A binder for this site on Cell division control protein 53 from Saccharomyces cerevisiae faced a mixed chemical problem. The largely helical surface set nonpolar side chains among acidic and basic ones, so covering the greasy parts risked stripping water from nearby charges.

Target sequence: GSNKRLTEDERIEKELNTERQIFLEACIVRIMKAKRNLPHTTLVNECIAQSHQRFNAKVSMVKRAIDSLIQKGYLQRGDDGESYAYLA

Starting nanobody (VHH), numbered sequentially along its chain: QVKLQESGGGLVQPGESLTLSCAVSVRVHDIFAVGWYRQAPGKQREMVASILEKYSAYYLDSVKGRFTVSRDNTKNTVKLQMNSLKPEDTAIYYCNALADYWPNLKQYWGQGTQVTVSS

Computed backbone of the complex, before any changes:
Amino acid sequence: GSNKRLTEDERIEKELNTERQIFLEACIVRIMKAKRNLPHTTLVNECIAQSHQRFNAKVSMVKRAIDSLIQKGYLQRGDDGESYAYLA
Amino acid sequence: QVKLQESGGGLVQPGESLTLSCAVSVRVHDIFAVGWYRQAPGKQREMVASILEKYSAYYLDSVKGRFTVSRDNTKNTVKLQMNSLKPEDTAIYYCNALADYWPNLKQYWGQGTQVTVSS
């Protein structure tokens, strides 16, 4: 967007964050494809546990990955606002 | 248990195109993400393009509009169409998969294929 040139460190950090988000999205899809419906807390905790061998995922990172998957049409928020259903 | 075999690399001139292919030796429905990384000499590996399941694709900013990743579940292949190649695209390109291996999601790599774009 901006015409600003990223430093090498900033570019590396952006690429790392992108890789981590894609890995978390894959984890969430794997979990939700098997479970079909899960509470938010259960999904977040399971995703962190499954990603631990690669990196320490923060709750905020998992929340962003969930929101991304909702936008992409993989997940839907439950009527109670505290759970998710797998759509794809 | 997942084996990935890349092909299609080679030497080309700037502006030319190449198609990389990755043969996947397991059932495709057990794979949650597939894509391509590259590593140039003296640089860190970087993700070039990725497909989550069958829908969304990620692209590295420097390749957007030039590269297209696609997946053919019938042939168990992942392809990277590389158009308008530049010398800075010179690297070893690796196929990568995030696949189910009980009890965890595992990452698998191919052996790589060299792409060289003459300067």
């Amino acid at each position: 967007g901006s015409n600003k040139r990223l430093t090498e460190d900033e570019r590396i950090e952006k690429e790392l964050n992108t890789e981590r988000q894609i890995f978390l999205e894959a984890c969430i899809v794997r979990i939700m494809k098997a479970k079909r419906n899960l509470p938010h807390t259960t999904l977040v905790n399971e995703c962190i546990a499954q990603s631990h061998q690669r990196f320490n995922a923060k709750v905020s990172m998992v929340k962003r990955a969930i929101d991304s998957l909702i936008q992409k049409g993989y997940l839907q928020r439950g009527d109670d606002g505290e759970s998710y259903a797998y759509l794809a | 248990q997942v084996k990935l075999q890349e092909s299609g690399g080679g030497l080309v001139q700037p502006g030319e195109s190449l198609t990389l292919s990755c043969a996947v030796s397991v059932r495709v429905h057990d794979i949650f993400a597939v894509g391509w990384y590259r590593q140039a000499p003296g640089k860190q590996r970087e993700m070039v393009a990725s497909i989550l399941e069958k829908y969304s694709a990620y692209y590295l900013d420097s390749v957007k509009g030039r590269f297209t990743v696609s997946r053919d579940n019938t042939k168990n292949t992942v392809k990277l169409q590389m158009n308008s190649l530049k010398p800075e695209d010179t690297a070893i390109y690796y196929c990568n998969a995030l696949a189910d291996y009980w009890p965890n999601l595992k990452q698998y790599w191919g052996q790589g294929t060299q792409v060289t774009v003459s300067s």

All structures and outcomes described here came from a structural model and are plausible predictions that remain untested by experiment.

## Candidate 1: Leu105Arg

Leu105Arg, in CDR3, was predicted to destabilize the complex severely. The leucine had rested against target Phe23, Ala26, Cys27 and Arg30, while the variant could not be placed reliably. A positive charge probably suited neither the nonpolar patch nor the neighboring arginine. The starting design remained the running best.

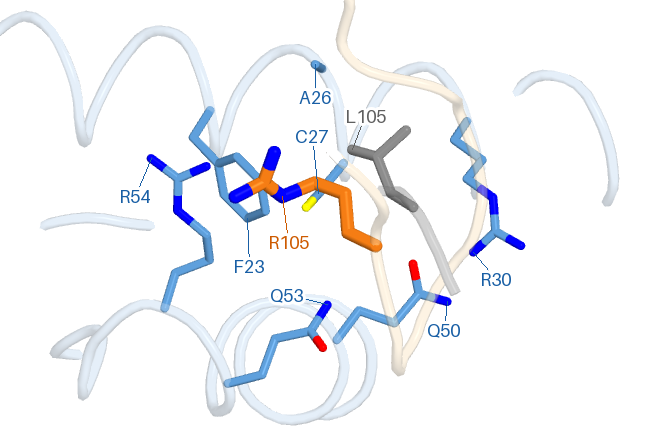
Leu105Arg overlaid on the earlier pose near target Phe23, Ala26, Cys27 and Arg30, with the old side chain gray, the new one orange and target residues blue. Each close-up shows one of several predicted models, with close polar atoms joined by dashes; the description keeps to bonds found in a majority of the models.

## Candidate 2: Leu52Tyr

With Leu52Tyr in CDR2, the nanobody was predicted to bind much more weakly. Leu52 had touched target Glu25, Ala26 and Tyr74, and its backbone had hydrogen-bonded to Tyr74. No dependable pose emerged with tyrosine, whose ring may have been too large for the space.

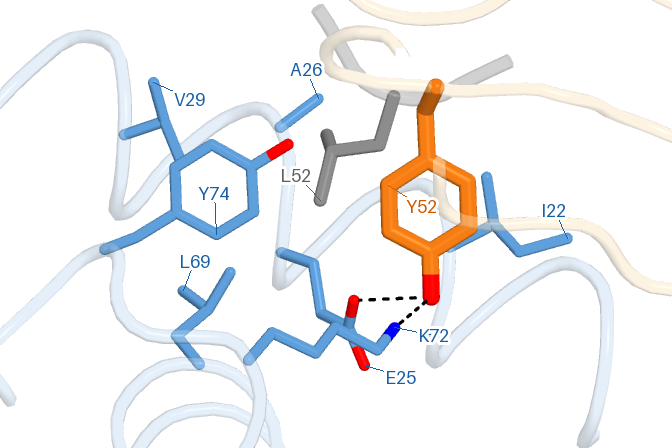
Leu52Tyr beside target Glu25, Ala26 and Tyr74.

## Candidate 3: Leu105Gln

Leu105Gln was expected to reduce affinity sharply. The leucine's fit around target Phe23 gave way to an uncertain binding mode. Since a neutral amide fared badly just as arginine had, the likely common cause was loss of nonpolar contact.

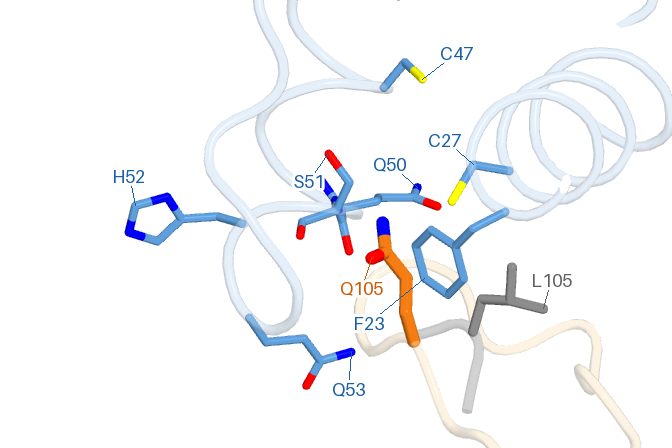
Leu105Gln superimposed on the earlier pose near target Phe23, Cys27 and Gln50.

## Candidate 4: Lys54Arg and Leu105Arg

Pairing Lys54Arg in CDR2 with Leu105Arg was predicted to destabilize the complex greatly, and left its geometry unresolved. Binder Lys54 had only grazed target Tyr74. Leu105Arg had been damaging alone, so little could be learned about position 54.

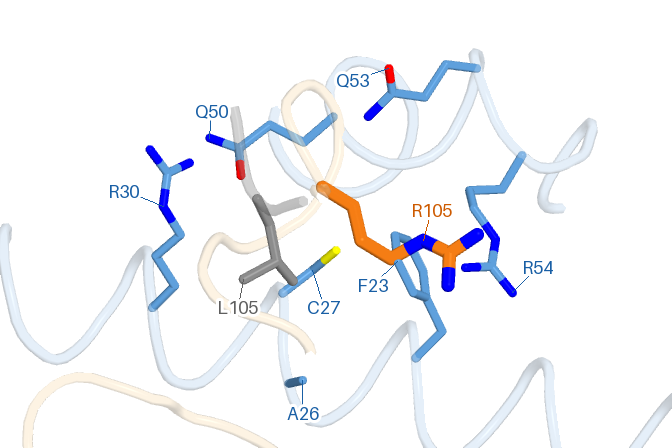
Leu105Arg laid over the earlier pose near target Phe23, Ala26, Cys27 and Arg30.

## Candidate 5: Tyr58Phe

The CDR2 replacement Tyr58Phe was expected to reduce affinity. Tyr58 had lain against target Thr18 and Ile22, and the variant lacked a trustworthy pose. Only a hydroxyl was removed, and those contacts did not explain why it mattered.

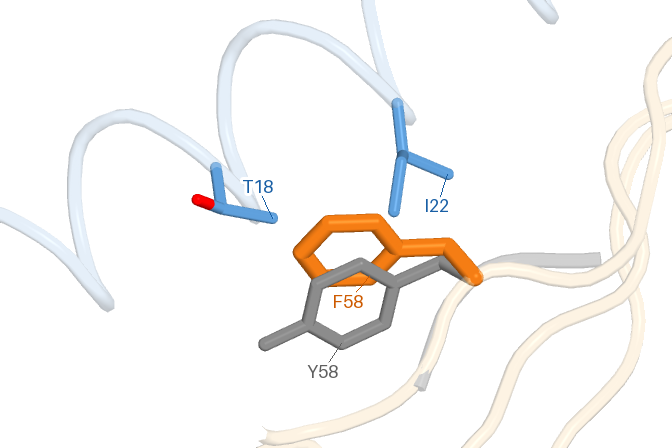
Tyr58Phe overlaid on the earlier pose beside target Thr18 and Ile22.

## Candidate 6: Ala33Lys and Leu105Gln

The candidate carrying Ala33Lys in CDR1 and Leu105Gln was predicted to bind far more weakly. Binder Ala33 had just brushed target Ala26, and the model found no convincing arrangement afterward. Losing Leu105 could account for the result without any contribution from the lysine.

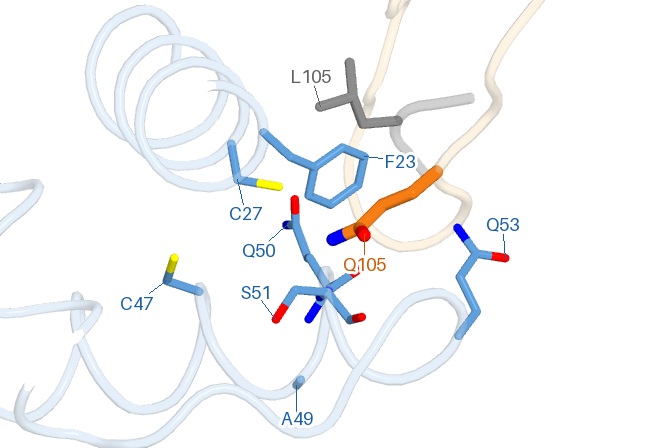
Leu105Gln on the earlier pose near target Phe23, Cys27 and Gln50.

## Candidate 7: Ala33Arg and Asn104Ile

Together, Ala33Arg and the CDR3 replacement Asn104Ile were expected to reduce affinity substantially. Both original residues had made marginal contact, Ala33 with target Ala26 and Asn104 with target Arg30 and Gln53. The variant's placement was uncertain. Arginine may have crowded a space sized for alanine, but neither replacement was tested alone.

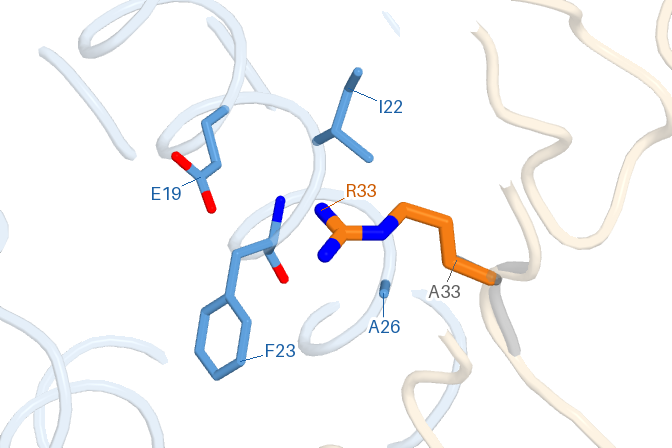
Ala33Arg superimposed on the earlier pose near target Glu19, Ile22, Phe23 and Ala26.

## Candidate 8: Phe32Ile

Phe32Ile, in CDR1, was predicted to stabilize the complex greatly. Isoleucine met the same target residues as phenylalanine: Ala26, Val29 and Arg30. Its smaller, branched side chain perhaps fitted the helix more closely and let the binder settle.

Elsewhere, binder Gln44, Glu46 and Glu53 gained contact with target Ile12, Glu15 and Lys33, respectively. Binder Tyr37 lost its hydrogen bond to target Glu19, and binder Ser56 left target Lys72. This candidate became the running best.

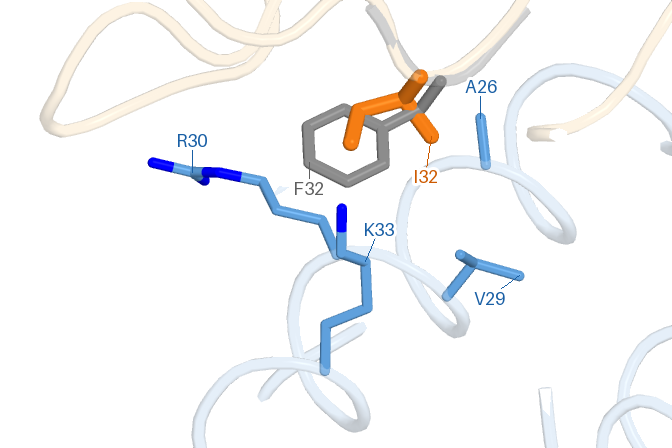
Phe32Ile beside target Ala26, Val29, Arg30 and Lys33.

## Candidate 9: Ile32Arg and Ala57Met

Ile32Arg with Ala57Met in CDR2 was predicted to make the nanobody bind much more weakly. Ile32 had covered the patch around target Val29, and the Ala57 backbone had hydrogen-bonded to target Lys72. No reliable pose remained. A positive charge beside target Arg30 was a plausible cause, though methionine may have contributed.

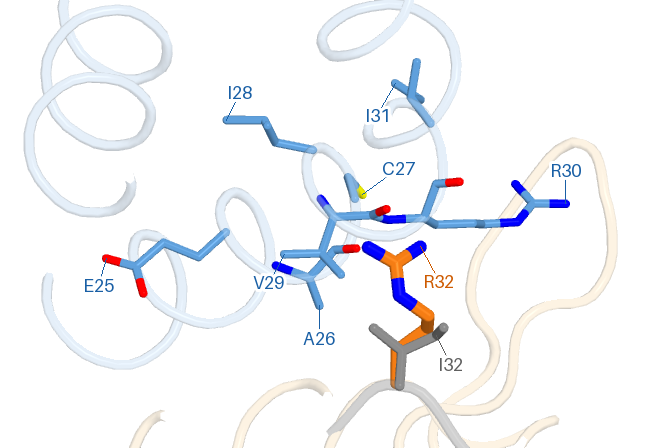
Ile32Arg overlaid on the earlier pose near target Ala26, Val29 and Arg30.

## Candidate 10: Asp100Val and Gln107Arg

Two CDR3 replacements, Asp100Val and Gln107Arg, were expected to reduce affinity steeply. Asp100 had formed a salt bridge with target Arg30, and Gln107 a hydrogen bond with target Arg54. The variant could not be positioned with confidence. Removing an acid and adding a base near these arginines could each have hurt.

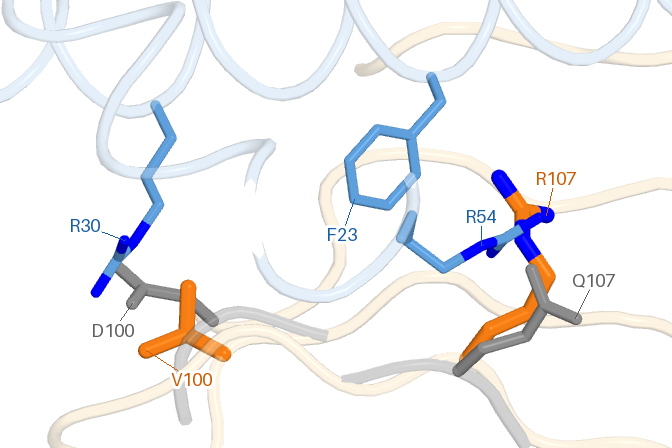
Asp100Val and Gln107Arg on the earlier pose with target Phe23, Arg30 and Arg54.

## Candidate 11: Glu53Arg

Glu53Arg in CDR2 was predicted to destabilize the complex. Arginine kept the glutamate's contacts with target Val29 and Lys33 and also reached Tyr74, but the salt bridge to Lys33 became a meeting of like charges. Binder Ile32 also lost contact with target Arg30. The added contact apparently could not offset the charge reversal.

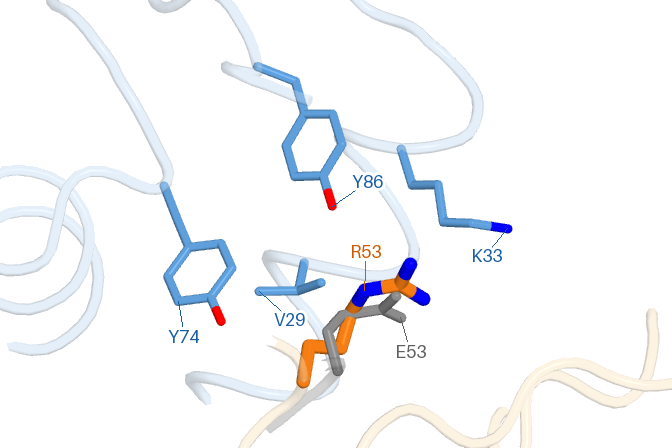
Glu53Arg among target Val29, Lys33, Tyr74 and Tyr86.

## Candidate 12: Leu98Val

A nanobody with Leu98Val in CDR3 was predicted to bind far more weakly. Leucine had leaned on target Phe23, whereas valine yielded no well-defined complex. Both are nonpolar, so valine's shorter reach or different branching was the likely problem.

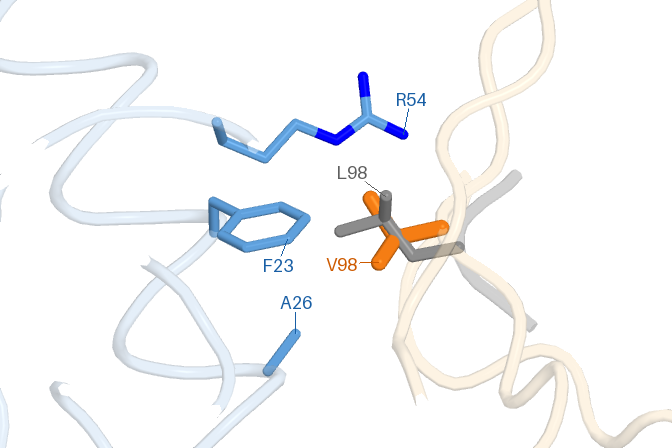
Leu98Val near target Phe23, Ala26 and Arg54.

## Candidate 13: Tyr55Asp and Asp100Arg

Combining Tyr55Asp in CDR2 with Asp100Arg was expected to reduce affinity heavily, and left the pose in doubt. Tyr55 had contacted target Tyr74, and Asp100 had paired with target Arg30. Losing the ring and reversing the charge were both plausible costs that could not be separated.

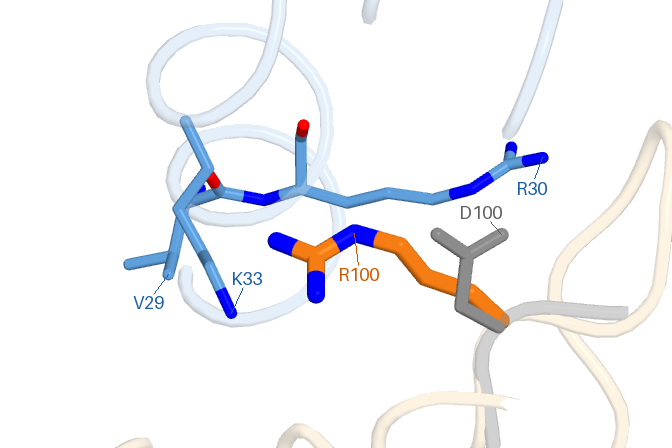
Asp100Arg laid over the earlier pose near target Val29, Arg30 and Lys33.

## Candidate 14: Tyr101Ala and Pro103Gly

Tyr101Ala and Pro103Gly, both in CDR3, were together expected to enhance affinity. Tyr101 had skimmed target Arg30, and alanine made no lasting contact. Glycine kept the backbone hydrogen bond that proline had made to Arg30.

Binder Tyr37 regained its hydrogen bond to target Glu19, and binder Leu60 gained contact with target Glu15. The salt bridge from binder Arg45 to target Glu19 disappeared, as did the backbone bond from binder Ala57 to target Lys72. A less bulky, more flexible loop may have seated better, but neither replacement could be credited alone. Both were carried forward in the new running best.

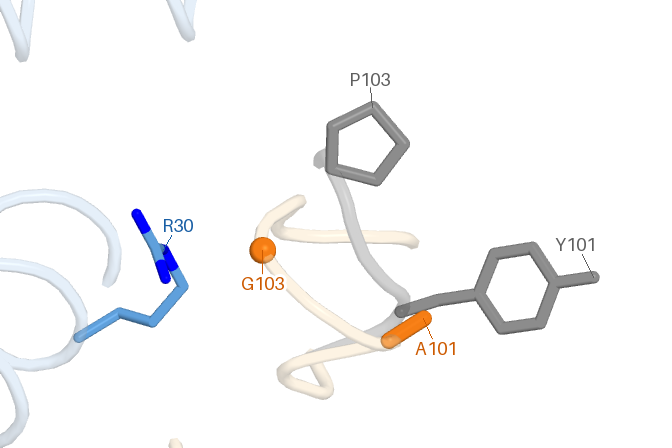
Tyr101Ala and Pro103Gly beside target Arg30.

## Candidate 15: Glu53Gly and Gln107Asp

Glu53Gly with Gln107Asp was predicted to destabilize the complex severely. Glycine gave up the contacts with target Val29, Lys33 and Tyr74, including the salt bridge. The pose shifted, and Asp107 paired with target Lys33, whereas Gln107 had bonded to target Arg54. Binder Met47 left target Glu19, and binder Leu52 left target Val29 and Tyr74. The new ion pair seemingly could not make up for these losses.

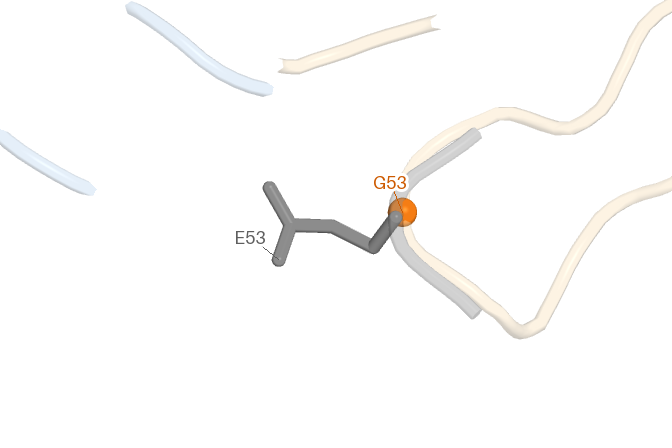
Glu53Gly with the old binder laid onto the new pose, where no target residue was close enough to draw.

## Candidate 16: Asn104Arg

Asn104Arg was expected to leave affinity essentially unchanged. Asparagine had grazed target Arg30, and arginine only brushed target Arg30 and Gln53. The position was probably exposed enough to keep the charge in water. The replacement was not retained.

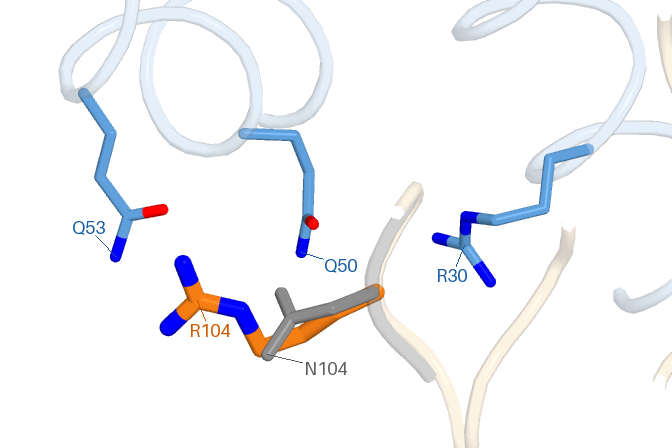
Asn104Arg near target Arg30, Gln50 and Gln53.

## Candidate 17: Glu53Gly and Lys106Gln

With Glu53Gly and the CDR3 replacement Lys106Gln, the nanobody was predicted to bind more weakly. Glycine kept only a faint touch on target Tyr74, and neither residue at position 106 held a steady target contact. The lost salt bridge to target Lys33 was a likely cause, consistent with the other replacements of Glu53.

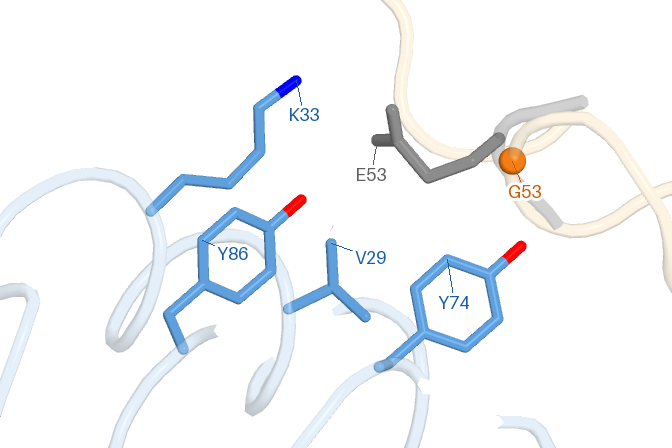
Glu53Gly near target Val29, Lys33, Tyr74 and Tyr86.

## What the predictions favored

The overall best was candidate 14, carrying Phe32Ile, Tyr101Ala and Pro103Gly. Its interface was modelled with confidence, and it was predicted to bind much more tightly than the starting design.

Final sequence: QVKLQESGGGLVQPGESLTLSCAVSVRVHDIIAVGWYRQAPGKQREMVASILEKYSAYYLDSVKGRFTVSRDNTKNTVKLQMNSLKPEDTAIYYCNALADAWGNLKQYWGQGTQVTVSS

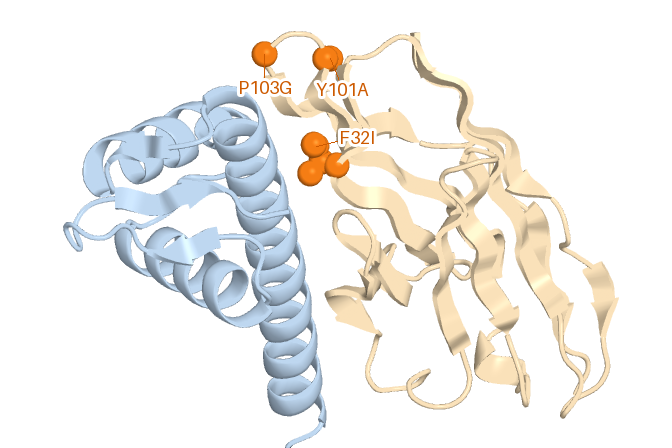
The final complex, with the target pale blue, the binder pale orange and side chains differing from the start as orange spheres.

The predictions favored well-fitted aliphatic side chains over target Phe23, Ala26, Cys27 and Val29: isoleucine at binder position 32 and leucines at 52, 98 and 105. They also favored binder Tyr58 against target Thr18 and Ile22, and alanine and glycine together at binder positions 101 and 103.

Around that core, binder acids met target bases: Glu53 and Asp30 with Lys33, Asp100 with Arg30, and Asp61 with Lys14. Of these, only Glu53 was replaced alone. Binder Tyr37 and Gln107 supplied hydrogen bonds to target Glu19 and Arg54.

The predictions argued against polar residues at binder position 105, a ring at 52, a shorter side chain at 98 and removal of the Tyr58 hydroxyl. They also disfavored trading the acids facing target Lys33 and, less certainly, Arg30 for neutral or positive residues.